Researcher: The target is a bacterial Knr4/Smi1-like domain-containing protein. The site combines acidic loops with exposed aromatic side chains, and our binder is a 94-residue helical miniprotein.

Target: MKNYLLDEGLFQYPESFKKLIELNLVDFDCWYLLDSEWALSLYEGLQERYPTRKLIPFAKRGDCDDTACFEIGKGNKVQLIHDFATEGWEQRKEFNDFWEWVEYAVKCMIEYNKEDGIE

Starting binder: NPLYELYLLMSEKLKEFRKFVKKVEGLGKEEGIELVFEMKDKIMKEMDKEYREFRKENPDKLSEKELKQAFDILRSGLFELKNVVEKFKEKLKQ

Modeller: Every structure and outcome here is computed, not measured. The binder meets the site with helix 2 (positions 37 to 56) and helix 3 (68 onward). Mutations are always in the binder, and the partners they touch belong to the target.

Researcher: Binder Asp48 hydrogen-bonds to target Tyr32 and Tyr112, and Tyr51 to Asp27. What happens to binding with D48R+Y51I?

Modeller: It is predicted to weaken, with no reliable placement of the binder. Losing those hydrogen bonds may contribute.

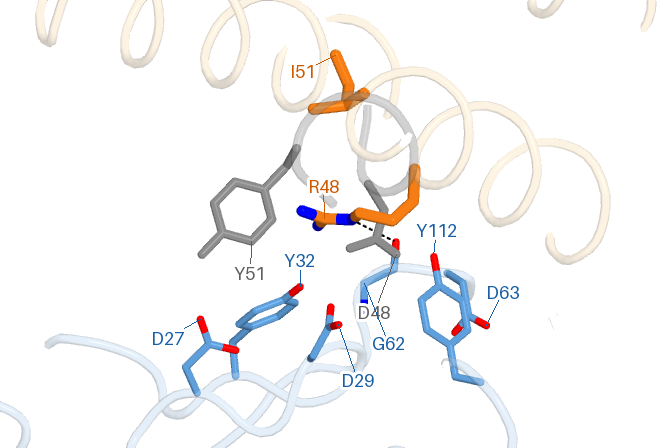
D48R+Y51I near target Asp27, Tyr32 and Tyr112, with old side chains gray, new ones orange and target residues blue. Dashes in these pictures mark polar contacts in a single prediction; the discussion ignores those that don't recur across predictions.

Researcher: Arg75 pairs with target Asp35 and touches Trp38, but sits near positive Lys2. Does R75K raise, lower or preserve binding?

Modeller: It raises predicted binding greatly, giving our new working design. Lys75 keeps Trp38 and bridges to both Asp35 and Glu37. The smaller charged tip may fit this acidic pair better.

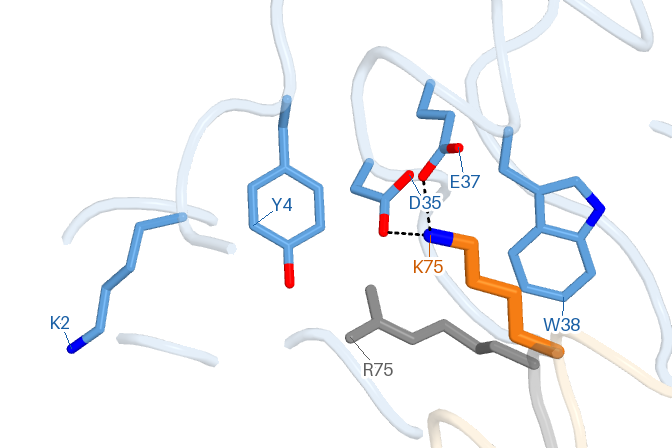
R75K near target Asp35, Glu37 and Trp38.

Researcher: Besides Lys75, Phe37 touches target Phe84, Lys45 touches Asp63, and Leu78 touches Trp38. Any benefit from F37D+K45M+K75D+L78F?

Modeller: None; it is a severe predicted liability, with no dependable pose. Asp75 would plausibly repel the acids that lysine attracts.

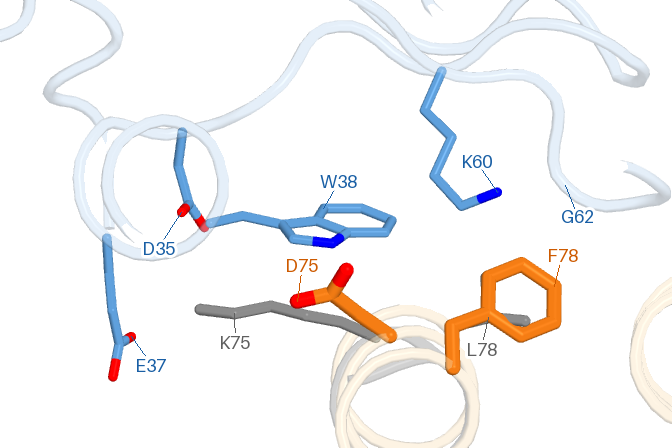
K75D and L78F overlaid on the earlier pose, near target Asp35, Glu37 and Trp38.

Researcher: Asp48 bonds to target Tyr32, Arg55 pairs with Asp27 and Asp29, Lys56 pairs with Asp116, and Phe71 meets Tyr32 and Trp38. What do you predict for D48H+R55N+K56D+F71I?

Modeller: Probably much weaker engagement. The pose is uncertain, but removing positive charges facing acids is a likely cost.

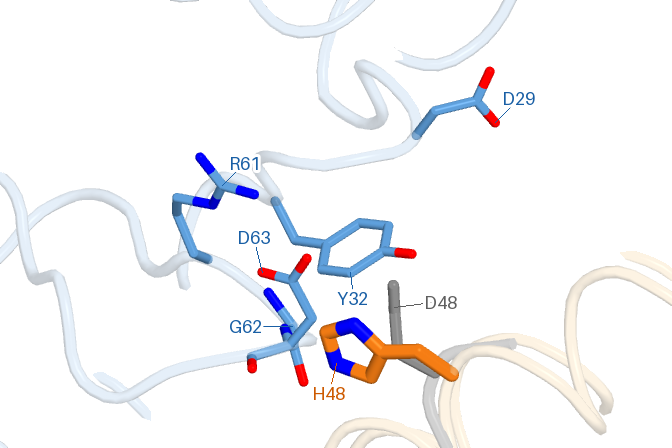
D48H overlaid on the earlier pose, near target Tyr32, Gly62 and Asp63.

Researcher: Lys68 lies near target Lys2, a like charge. What happens with K68F?

Modeller: Predicted binding falls sharply and the placement becomes unreliable. Removing a repulsion ought to help, so the contacts don't explain this.

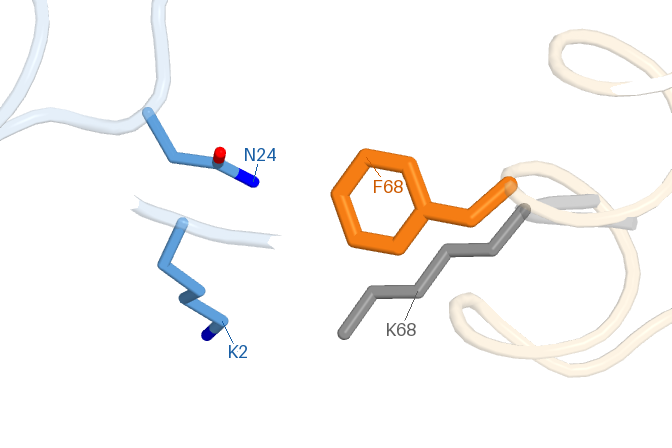
K68F overlaid on the earlier pose, near target Lys2 and Asn24.

Researcher: Met44 rests against target Asp63 and Cys64, and Leu74 against Tyr32. Does M44H+L74E raise, lower or preserve binding?

Modeller: It lowers predicted binding greatly, leaving no trustworthy pose. Glutamate may suit the aromatic surface poorly, though histidine could also be responsible.

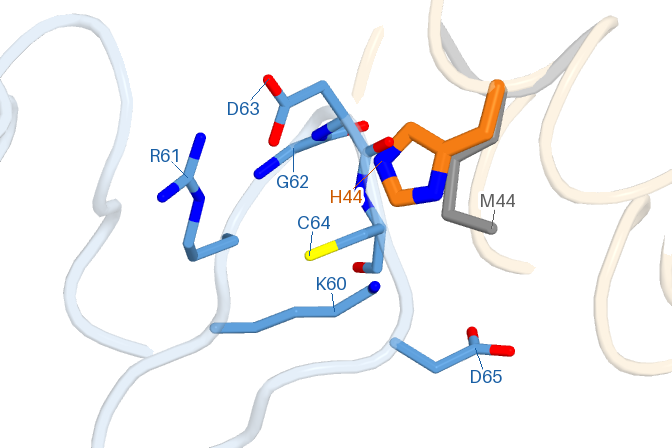
M44H overlaid on the earlier pose, near target Asp63, Cys64 and Asp65.

Researcher: Met44 lies on that same loop, and Asp48 bonds to target Tyr32 but is close to acidic Asp63. Leu78 touches Trp38, and Val85 touches Phe84. Any benefit from M44Q+D48L+L78D+V85T?

Modeller: Yes, a predicted benefit, and this becomes the working design. Gln44 adds a hydrogen bond to target Asp65, and Leu48 nestles against Tyr32, Gly62, Asp63 and Tyr112. Asp78 bonds to Trp38 and pairs with Lys60, while Thr85 keeps Phe84. Better charge matching probably helps, but no mutation can be credited alone.

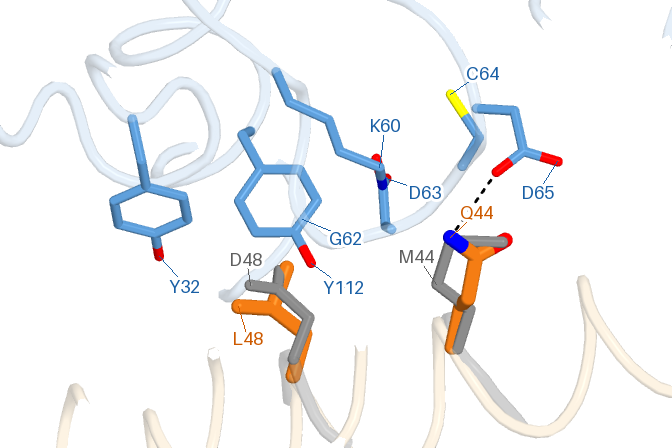
D48L and M44Q near target Tyr32, Asp63, Asp65 and Tyr112.

Researcher: Phe71 touches target Tyr32 and Trp38, while Lys75 and Asp78 hold their salt bridges. What do you predict for F71Y+K75L+D78N?

Modeller: Probably far weaker engagement, with no convincing pose. Neutral replacements cannot make those bridges, which may be why.

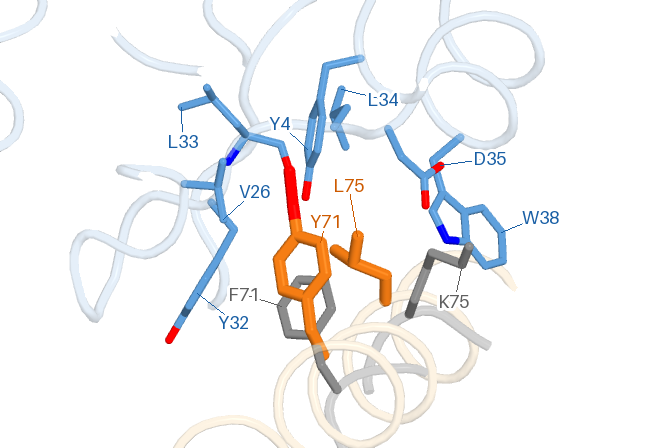
F71Y and K75L near target Tyr32, Asp35 and Trp38.

Researcher: Leu48 sits between the target tyrosines, Tyr51 and Leu74 graze Tyr32, and Lys68 touches Lys2. What happens with L48I+Y51L+K68N+L74S?

Modeller: Predicted binding gets much weaker, and the pose is unresolved. Altered shapes and smaller side chains may leave Tyr32 poorly covered.

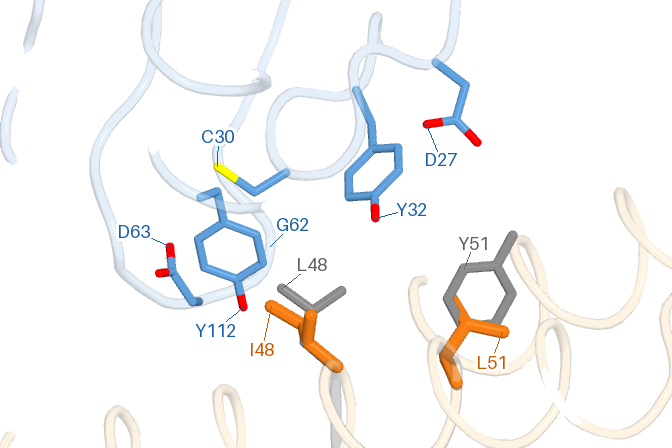
L48I and Y51L overlaid on the earlier pose, near target Tyr32 and Tyr112.

Researcher: Asp41 only brushes target Asp63 and Cys64, as Lys89 does Arg49 and Phe84. Does D41E+K89I raise, lower or preserve binding?

Modeller: It raises predicted binding and becomes the working design. Glu41 stays marginal, while Ile89 settles against Phe84. A nonpolar side chain plausibly suits that ring, though the mutations aren't separated.

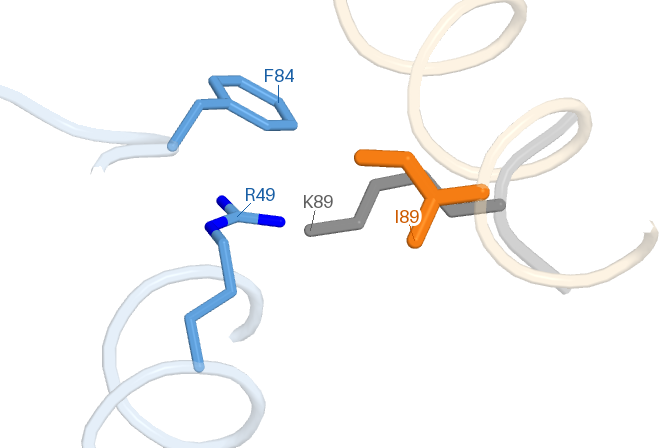
K89I near target Arg49 and Phe84.

Researcher: Arg52 pairs with target Asp29 and Asp116, Arg55 with Asp27, and Glu86 with Arg49. Phe71 still meets Tyr32 and Trp38. Any benefit from R52Y+R55H+F71L+E86Y?

Modeller: None; a large loss is predicted, without a credible pose. Giving up salt bridges at both ends of the interface is a likely cause.

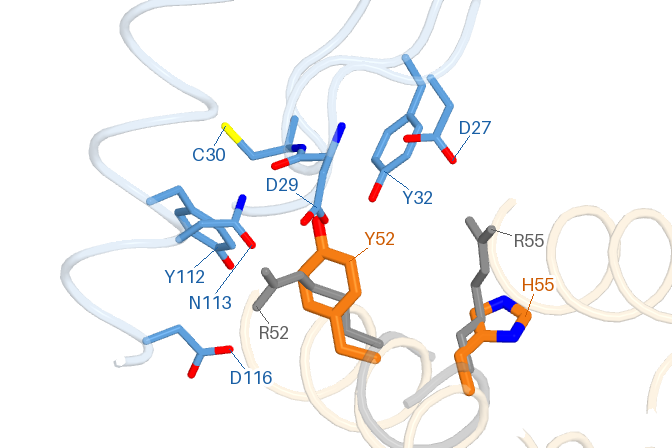
R52Y and R55H overlaid on the earlier pose, near target Asp27, Asp29 and Asp116.

Researcher: Phe37 touches target Phe84, Lys40 pairs with Asp65, Lys68 is near Lys2, and Phe71 is as before. What do you predict for F37Y+K40H+K68R+F71L?

Modeller: Probably much weaker engagement. Tyr37 keeps Phe84, but His40 only hydrogen-bonds to Asp65, Arg68 has no lasting partner, and Leu71 reaches Tyr32 without Trp38. The lost bridge and ring contact may both matter.

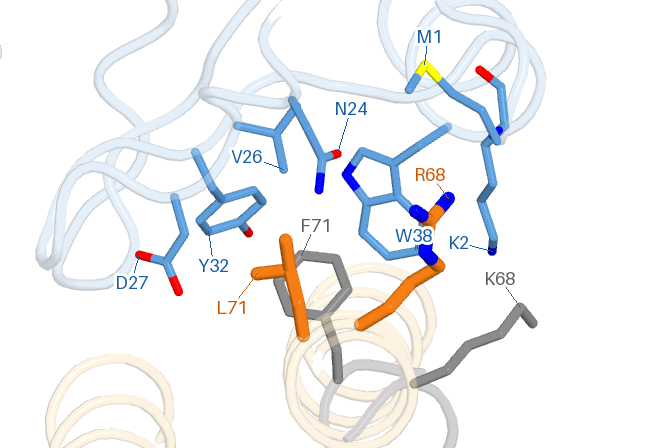
F71L and K68R near target Lys2, Tyr32 and Trp38.

Researcher: Phe71 spans those two target rings, and Lys87 has no steady partner. What happens with F71M+K87Q?

Modeller: Predicted binding is roughly unchanged, so the working design stays. Met71 touches both rings and Gln87 remains free, suggesting that 71 needn't be aromatic.

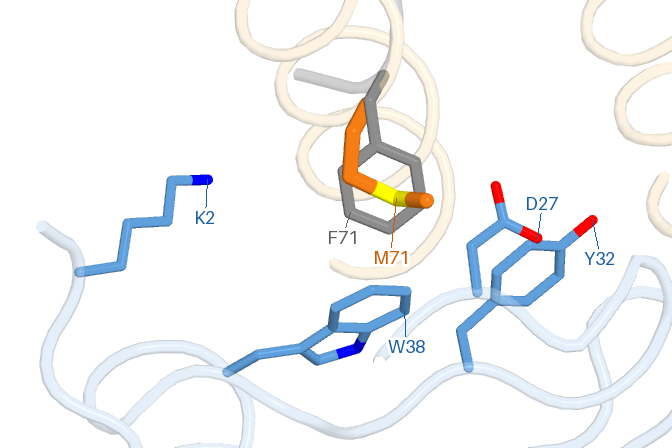
F71M near target Tyr32 and Trp38.

Researcher: Lys45 bonds to the backbone of target Asp63, Lys56 pairs with Asp116, and Lys68 neighbours Lys2. Phe79 touches Glu37, Trp38 and Ser41. Does this mutant, K45L+K56E+K68R+F79Y, raise, lower or preserve binding?

Modeller: It lowers predicted binding greatly. The pose is unreliable, but losing the backbone bond and reversing the charge facing Asp116 could both hurt.

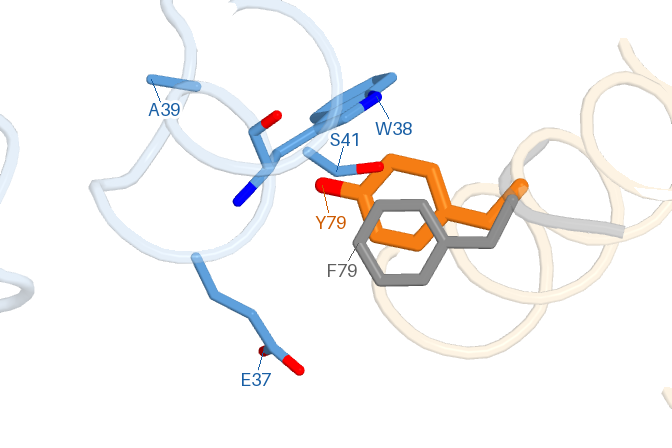
F79Y overlaid on the earlier pose, near target Glu37, Trp38 and Ser41.

Researcher: Lys40, Arg52 and Lys75 all pair with target acids, and Lys68 is near Lys2. Any benefit from K40R+R52S+K68R+K75F?

Modeller: None; it is a major predicted liability, with no settled pose. Ser52 and Phe75 would presumably leave those positions' acidic partners unpaired.

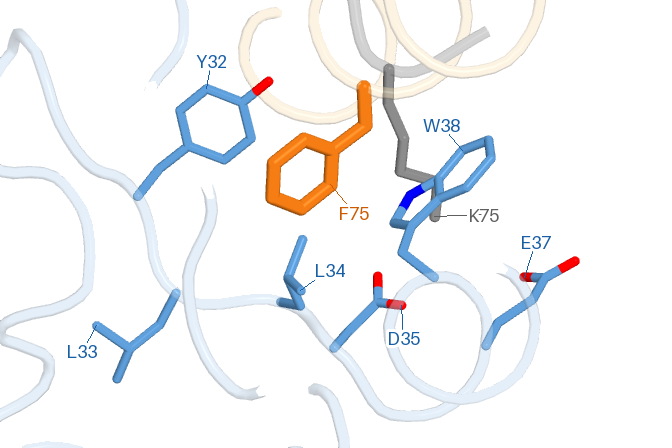
K75F near target Asp35, Glu37 and Trp38.

Researcher: Lys45 bonds to target Asp63, Tyr51 grazes Asp27 and Tyr32, Arg55 pairs with Asp27, and Lys68 neighbours Lys2. What do you predict for K45S+Y51H+R55F+K68R?

Modeller: Probably far weaker engagement, with the placement uncertain. Again, positive charges are removed beside acidic loops, a plausible cost.

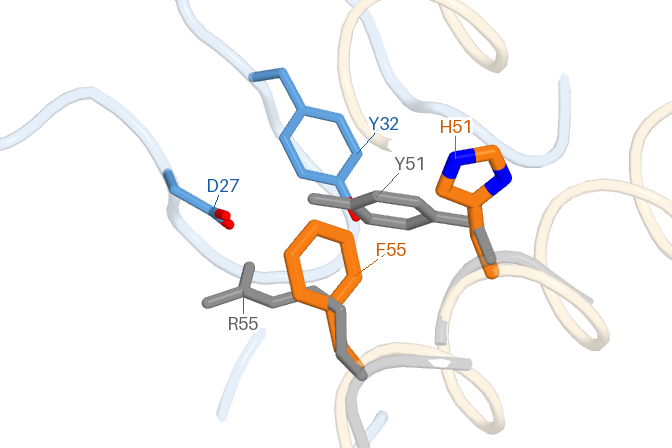
R55F and Y51H overlaid on the earlier pose, near target Asp27 and Tyr32.

Researcher: Lys75 pairs with target Asp35 and Glu37, Asp78 pairs with Lys60, Phe79 touches Trp38, and Lys82 bonds to Ser41. What happens with K75L+D78L+F79M+K82V?

Modeller: Predicted binding gets weaker. Leu75 and Met79 touch Trp38, Val82 touches Phe84, and Leu78 hardly reaches Lys60. Nonpolar contact apparently doesn't replace the lost polar pairings.

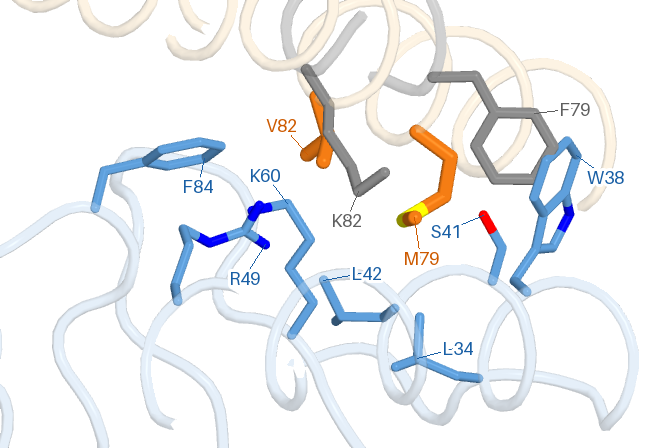
F79M and K82V near target Trp38, Ser41, Leu42 and Phe84.

Researcher: Arg55 pairs with target Asp27, Leu74 now has no steady contact, and Phe79 touches Glu37, Trp38 and Ser41. Does R55K+L74F+F79L raise, lower or preserve binding?

Modeller: It raises predicted binding, and all three mutations are kept. Lys55 retains Asp27, Leu79 retains Trp38, and Phe74 reaches Tyr32, Trp38 and Gly62. The larger ring may fill unused space, although its effect isn't isolated.

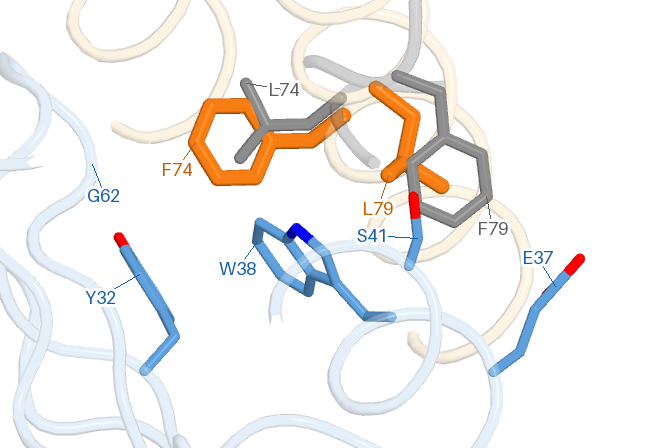
F79L and L74F near target Tyr32, Trp38 and Gly62.

Researcher: Which design is best overall?

Modeller: That last mutant, which has a confidently modelled interface and is predicted to bind far better than the start. It carries D41E+M44Q+D48L+R55K+L74F+K75+L78D+F79L+V85T+K89I, where Lys75 comes from R75K.

Final binder: NPLYELYLLMSEKLKEFRKFVKKVEGLGKEEGIELVFEMKEKIQKEMLKEYREFKKENPDKLSEKELKQAFDIFKSGDLELKNVTEKFIEKLKQ

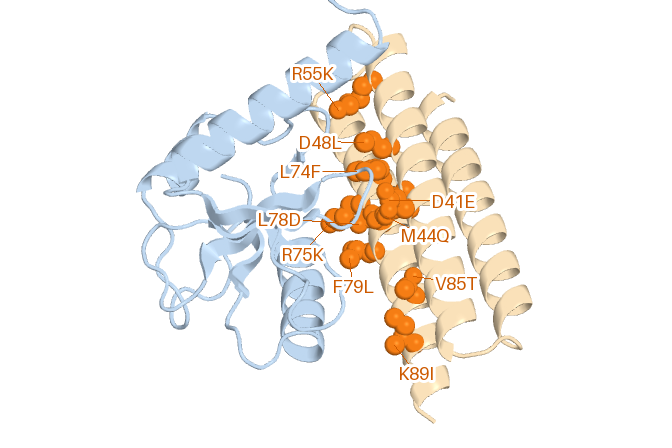
The final complex, with the target pale blue, the binder pale orange and changed side chains as orange spheres.

Researcher: What does this target want from a binder?

Modeller: The predictions favor a nonpolar centre ringed by matched charges. Binder Leu48, Phe74, Leu79 and phenylalanine or methionine at 71 cover target Tyr32, Trp38 and Tyr112, while Phe37 and Ile89 meet Phe84.

Around these, they favor positive side chains at binder 40, 45, 52, 55 and 75 facing target acids, with lysine over arginine at 75 the clearest single gain. Binder Asp78 and Glu86 answer target Lys60 and Arg49, and Gln44 and Lys82 supply hydrogen bonds.

They disfavor neutralizing or reversing those paired charges, putting polar residues at 74, and placing phenylalanine at 68. Most of these preferences come from combined mutations, so they are firmer as a pattern than at any one position.